# Editing a nanobody against UPF0102 protein DCL49_03865

The target was UPF0102 protein DCL49_03865, from unclassified Candidatus Omnitrophota.

Target sequence: MSRYKIDLGKSSESMAAGYLEKNGYKILECNYKSRFGEIDIIATDKRTMCFVEVKSRSSCGHGLPKEAVDRHKQHKISQSALSYIKERQLMNQSCRFDVLSVLKDTNKQSQFELIKNAFELECNYSY

Starting nanobody (the binder, numbered sequentially along its chain): QVQLVESGGGLVQAGGSLRLSCAASGIGPFISSYAWYRQDPGKQRALVARILVVGGTSYDDSVKGRFTISRDNAKNTVHLQMNSLKPEDTAVYYCNADDALREIDYWGQGTQVTVSS

A model of the two together, with the target as the first chain:
């Protein structure tokens, strides 16, 4: 999200960061890149390290957040999170994967749906 | 361990400018924000400006347009550019760092800013 830094108030990821902060998350990093893939937002929720996937959704959708993050993407996010964990020496830290959906509606404010612990990784594993 | 050291305070005439600096050392990778607070005599510390390590800033309404918080990642320093100073800006200014993972705030010892009429 290098373009994202310039337009902080408009993109789904910029709005997601603001939403998370209003909900008690503290953001450590956006757009973490590893050789395996990217993590949109890395934050804490209290003492839990959260790897957050941000998704834009069409209006009128009635999908569960899990349906929008397939297994291949889950694996890439997990590998990227493990890379982050090794780099920061966090092998014993509680970690969680969250999904934040941003519903854009041309007639209304954006709406948010946060699913905590949307898929699993055990943060004590290392590669 | 973690130290925050403020500098740049002093005496300045109303309408003048000062630039506060905060040098951070011993910090870990989990600082989520830096901030400047001020303390008026007999009052609690109040937030003046905050900068998130991911780039967003926020300001108290009384200083918007006059003060600018910024950060130099390479030097681990945080700055507060204070322009158009008023006598009511007179206070002790404190640097703050928020360690998100440990849920701890770190504080400097403060630097006095005095704005004369």

All structures and outcomes described here were predicted by computation rather than measured.

## Round 1: Val53Leu, Leu101Asn and Arg102Trp

Val53Leu in binding loop CDR2, with Leu101Asn and Arg102Trp in CDR3, was predicted to be severely damaging. Binder Leu101 had packed against target Thr44, Met49 and Gln93, while the other two residues only grazed the surface. The variant could not be placed reliably, and the starting design remained the current lead.

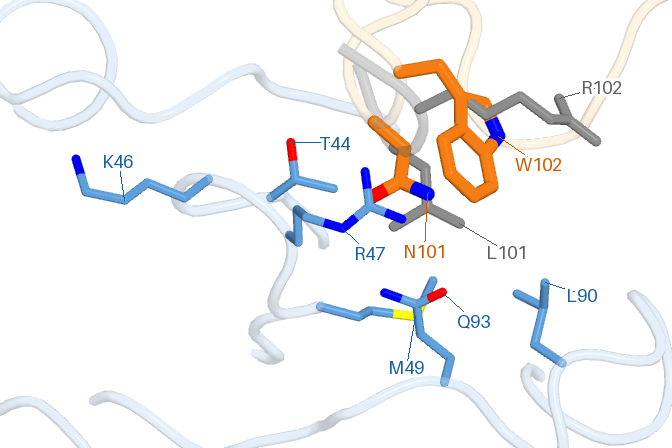
Leu101Asn and Arg102Trp near target Thr44, Arg47, Met49 and Gln93, with old side chains gray, new ones orange and target residues blue. Each close-up shows one of several predicted models, with close polar atoms joined by dashes; the text goes by what most predictions agree on, which may be fewer bonds.

## Round 2: Leu101Thr

With Leu101Thr alone in CDR3, predicted affinity was far lower. No dependable binding mode emerged. Threonine is shorter and more polar than leucine, so it probably could not reproduce the packing around target Met49.

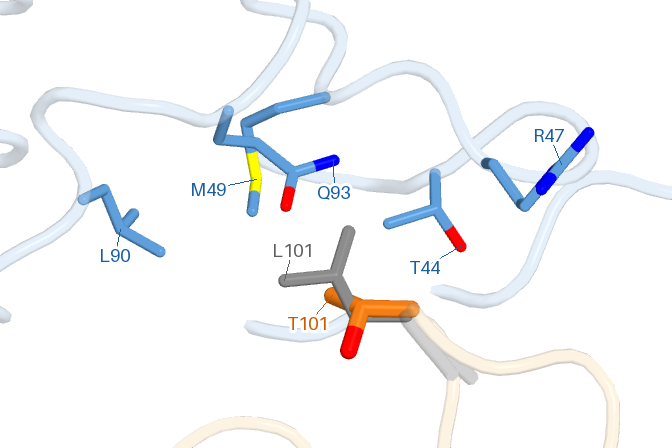
Leu101Thr beside target Thr44, Met49 and Gln93.

## Round 3: Ile31Asp

The CDR1 edit Ile31Asp lowered predicted affinity sharply. Isoleucine had only brushed target Leu28, and the variant's placement was uncertain, so contacts did not explain the drop. A charge replacing a hydrophobic side chain may have disturbed the loop itself.

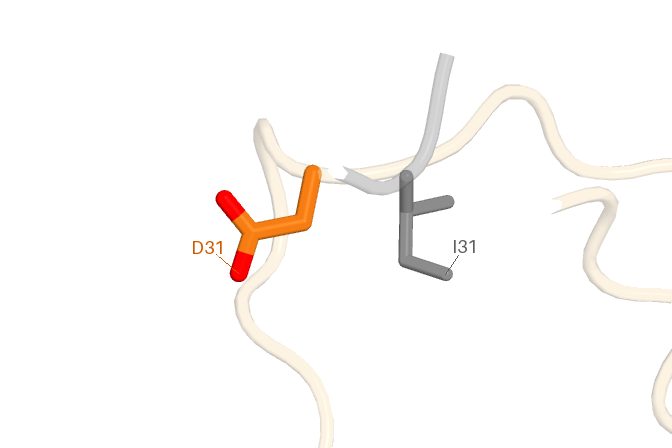
Ile31Asp overlaid on the current lead's pose, with no target residue near enough to draw.

## Round 4: Pro29Tyr, Phe30Val and Ser32Pro

Together, the CDR1 edits Pro29Tyr, Phe30Val and Ser32Pro were predicted to be highly damaging. Binder Pro29 had rested against target Arg88, and binder Phe30 against target Met49 and Leu90. The variant gave no convincing complex. Shrinking a hydrophobic side chain or relocating a rigid proline could each have contributed.

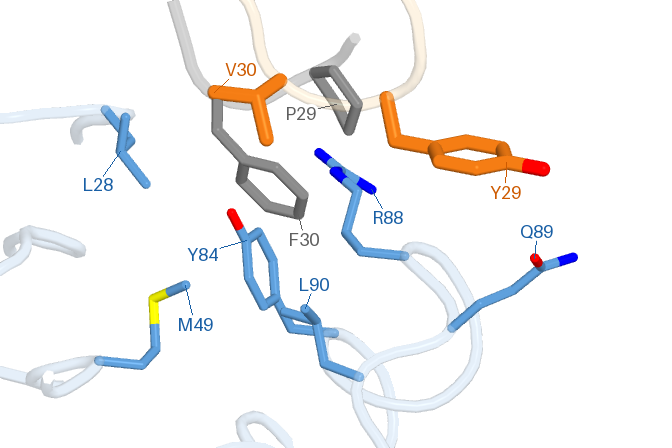
Phe30Val and Pro29Tyr overlaid on the current lead's pose, near target Met49, Arg88 and Leu90.

## Round 5: Arg102Leu and Glu103Trp

Arg102Leu and Glu103Trp in CDR3 were predicted to be advantageous, and the variant became the current lead. Where glutamate had lain against target Lys46 and Arg47, tryptophan covered target Lys26, Thr44, Asp45 and Lys46. Its broad ring plausibly suited the hydrocarbon stems of the lysines.

The backbone of binder Leu102 hydrogen-bonded to target Arg47, which the arginine had hardly reached. Binder Ala100 also met target Leu28, while binder Leu101 traded target Thr44 and Met49 for Leu90.

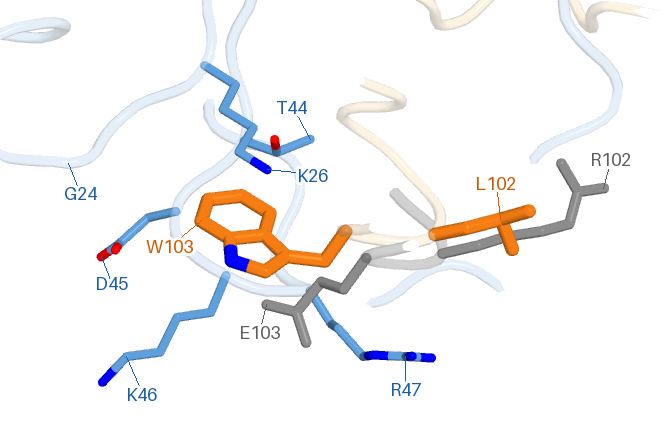
Glu103Trp and Arg102Leu among target Lys26, Thr44, Asp45, Lys46 and Arg47.

## Round 6: Gly55Pro

Gly55Pro in CDR2 gave lower predicted affinity and was dropped. Glycine had lightly touched target Leu8, and proline made no lasting contact. With so little contact at stake, proline's restricted backbone was the likelier cause.

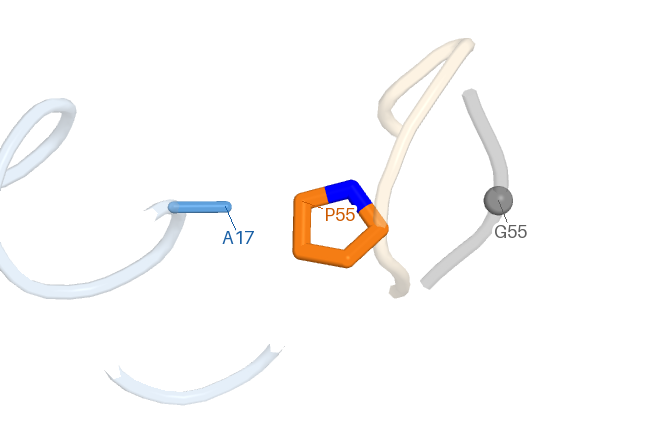
Gly55Pro near target Ala17.

## Round 7: Phe30Trp, Val54Tyr and Gly56Lys

Combining Phe30Trp in CDR1 with Val54Tyr and Gly56Lys in CDR2 was predicted to be very damaging. Tryptophan kept phenylalanine's contact with target Leu90 but lost Leu28 and Arg88. Tyrosine hydrogen-bonded to target Glu21 and exchanged packing on Glu29 for Ala17, while lysine scarcely reached the target. The binder shifted and lost some CDR3 packing, suggesting that the added bulk did not fit.

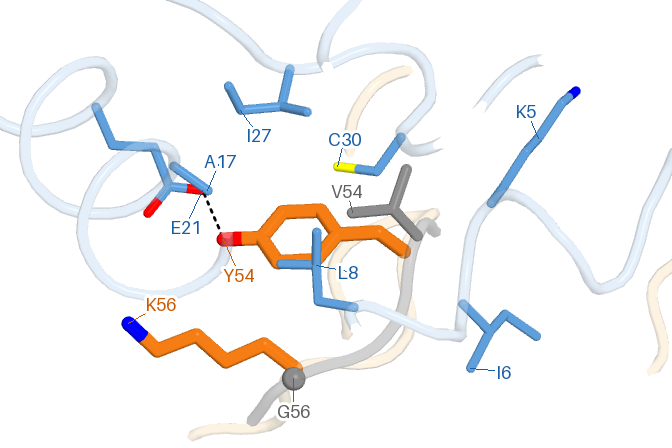
Val54Tyr and Gly56Lys near target Ala17, Glu21, Ile27 and Cys30.

## Round 8: Gly56Asn

Gly56Asn in CDR2 raised predicted affinity and was carried forward. Glycine had merely skimmed target Ile6, Asp7 and Leu8, whereas asparagine hydrogen-bonded to the backbone of Ser14 in a target helix. Its short amide apparently had suitable reach. Elsewhere, binder Trp103 replaced its packing on target Thr44 with a hydrogen bond and also bonded to the backbone of target Lys46.

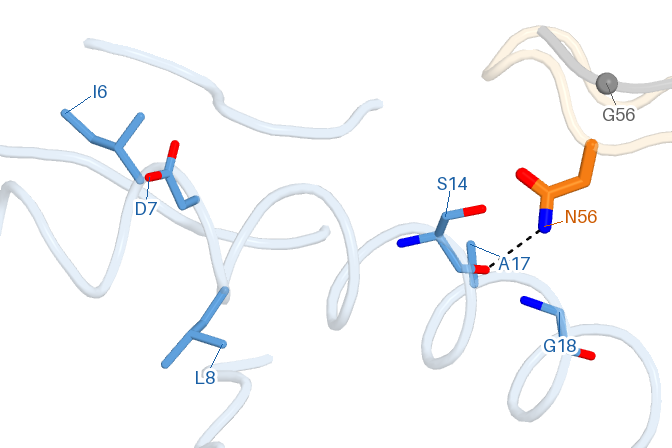
Gly56Asn beside target Ile6, Asp7, Leu8 and Ser14.

## Round 9: Trp103Glu

Trp103Glu, restoring the original CDR3 residue, was predicted to be strongly damaging. Glutamate returned to target Lys46 and Arg47, without tryptophan's hydrogen bonds or its packing on target Lys26 and Asp45. Binder Ala100 and Leu101 lost contacts too. Because binder Leu102 stayed, this round isolated the value of tryptophan: a large ring seemed to serve better than a negative charge, even among basic residues.

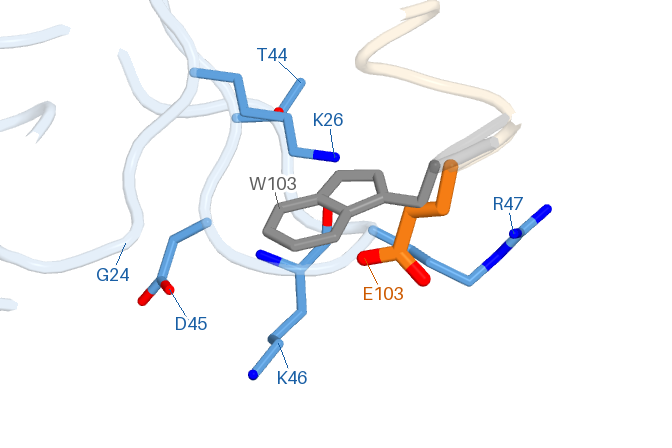
Trp103Glu among target Lys26, Thr44, Asp45, Lys46 and Arg47.

## Round 10: Phe30Tyr, Arg50Val and Asn56Ser

After Phe30Tyr in CDR1 and Arg50Val and Asn56Ser in CDR2, predicted affinity was much lower. The complex could not be modelled with confidence. Serine may have been too short to bond to target Ser14, and binder Arg50, though only glancing target Glu21, may have supported its loop. The effects could not be separated.

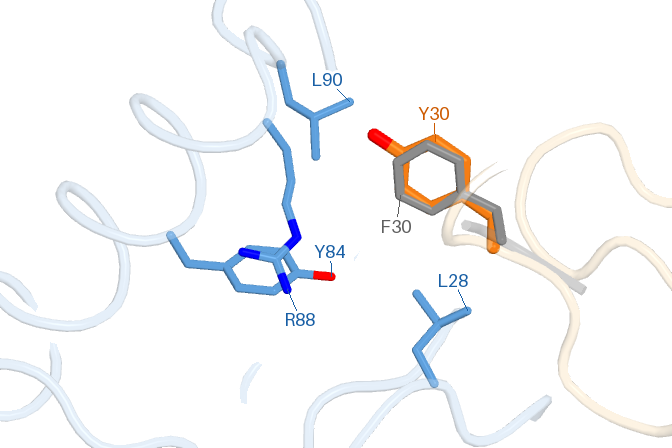
Phe30Tyr near target Leu28, Tyr84, Arg88 and Leu90.

## Round 11: Leu101Pro

In CDR3, Leu101Pro was predicted to be severely damaging. Leucine had leaned on target Leu90, and the variant found no reliable orientation. Proline may have removed that packing or distorted the loop.

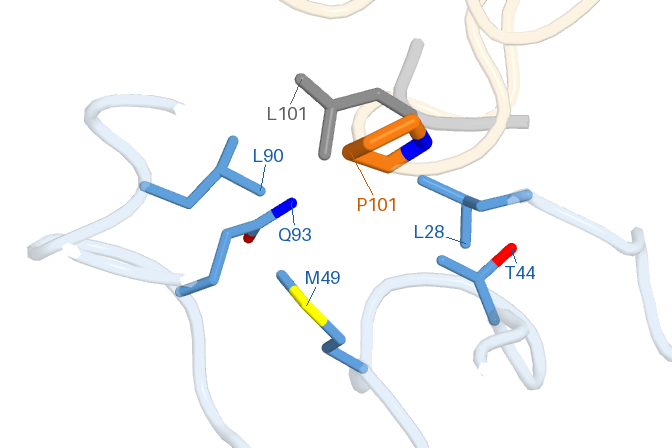
Leu101Pro near target Leu28, Met49 and Leu90.

## Round 12: Ser58Gly

The CDR2 edit Ser58Gly brought higher predicted affinity and joined the current lead. Serine had made no consistent contact, and glycine only grazed target Tyr4 through Asp7. The gains lay nearby: binder framework residue Leu47 and binder Arg50 packed against target Tyr4, and binder Leu52 against target Ile6. Removing a side chain probably let this target segment settle closer.

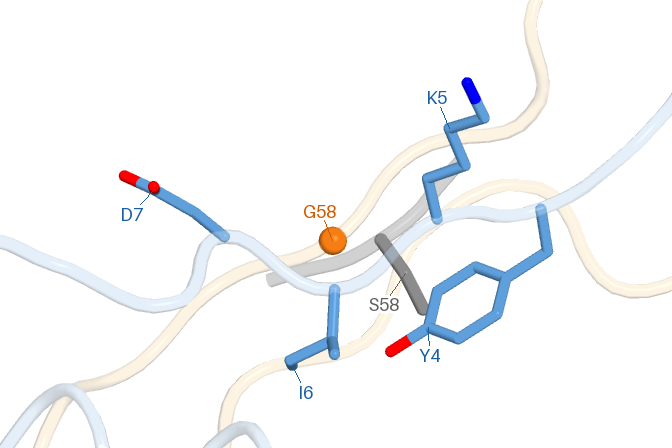
Ser58Gly alongside target Tyr4, Lys5, Ile6 and Asp7.

## Round 13: Ser32Glu, Asn56Gly and Thr57Glu

Ser32Glu in CDR1, with Asn56Gly and Thr57Glu in CDR2, was predicted to be damaging. Binder Glu32 gained a salt bridge to target Arg3 and a hydrogen bond to the backbone of target Ile27, but approached the like charge of target Glu21. Meanwhile, binder positions 56, 57, 59 and 60 lost hydrogen bonds along the target's N-terminal region, including backbone pairing with Lys5 and Asp7. Those losses seemingly outweighed the gains.

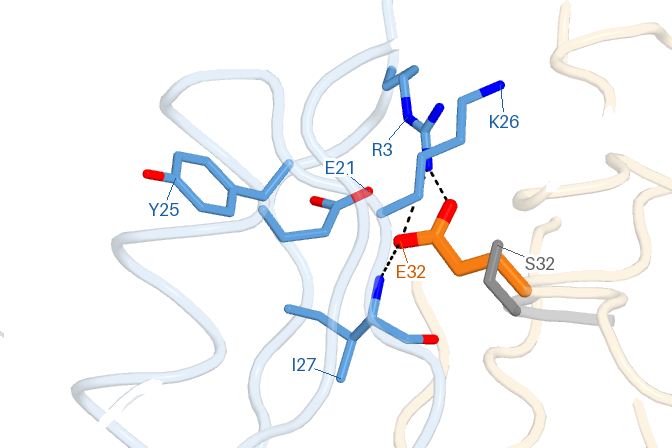
Ser32Glu near target Arg3, Glu21, Lys26 and Ile27.

## Round 14: Phe30Tyr, Tyr59Asn and Ala100Gly

Phe30Tyr in CDR1, Tyr59Asn in CDR2 and Ala100Gly in CDR3 were jointly predicted to be advantageous, and all were kept. Binder Tyr30 retained target Leu28 but released Arg88 and Leu90. Binder Asn59 and Gly100 preserved backbone hydrogen bonds to target Lys5 and Thr44, respectively, although glycine gave up alanine's packing. Binder Trp103 regained packing on target Thr44, while binder Leu101 left target Leu90. These changes, mostly losses, did not explain the improvement.

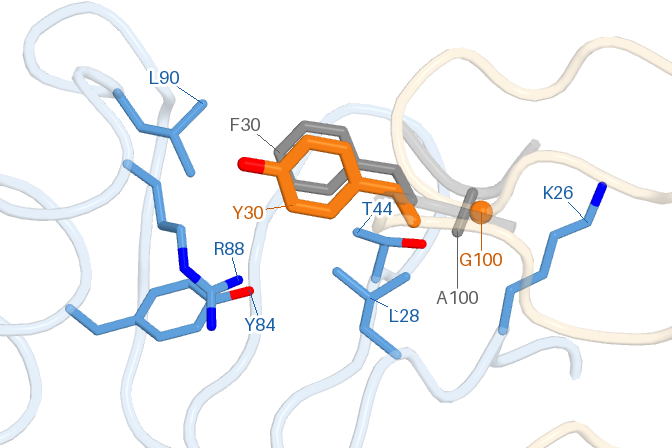
Phe30Tyr and Ala100Gly near target Lys26, Leu28, Thr44 and Leu90.

## Round 15: Ser32Thr, Leu52Met and Val54Thr

With Ser32Thr in CDR1 and Leu52Met and Val54Thr in CDR2, predicted affinity fell steeply. Binder Thr32 added contact with target Leu28, but binder Met52 lost target Ile6, and binder Thr54 lost target Glu29 and Cys30. Binder Thr54 and Asn56 both hydrogen-bonded to target Glu21, the asparagine abandoning target Asp7 and Ser14. The new polar contacts apparently could not replace what was lost.

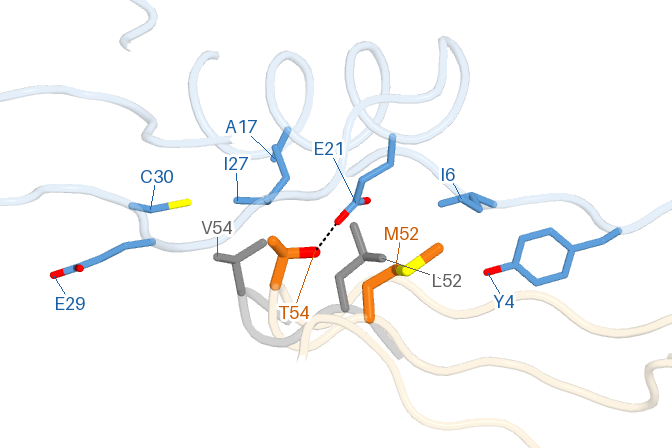
Val54Thr and Leu52Met near target Ile6, Glu21, Ile27, Glu29 and Cys30.

## The final design

The best design came from round 14, with far higher predicted affinity than the start. It carried Phe30Tyr, Gly56Asn, Ser58Gly, Tyr59Asn, Ala100Gly, Arg102Leu and Glu103Trp, and its interface was modelled with confidence.

Final sequence: QVQLVESGGGLVQAGGSLRLSCAASGIGPYISSYAWYRQDPGKQRALVARILVVGNTGNDDSVKGRFTISRDNAKNTVHLQMNSLKPEDTAVYYCNADDGLLWIDYWGQGTQVTVSS

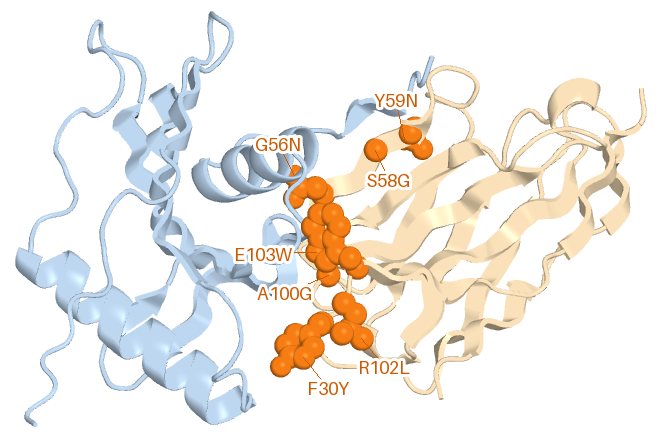
The final complex, with the target pale blue, the binder pale orange and side chains that differ from the start as orange spheres.

## What this target wants from a binder

In CDR3, the predictions favored tryptophan at binder position 103, packing and hydrogen-bonding around target Thr44 and Lys46. Binder Asp98, never edited, supplied a salt bridge to target Lys26.

In CDR2, they favored asparagine at 56 to bond with target Asp7 and Ser14, and glycine at 58. The backbones of binder residues 57, 59 and 61 paired with target Asp7, Lys5 and Arg3. Moderate-sized aliphatic side chains appeared to suit binder positions 52 and 54, against target Ile6 and Ile27, though these were edited only in groups. In CDR1, phenylalanine or tyrosine at 30 covered target Leu28.

The predictions disfavored aspartate at binder position 31, proline at 55 and glutamate at 103. They also disfavored every tested replacement of binder Leu101, although it made no steady contact in the final complex.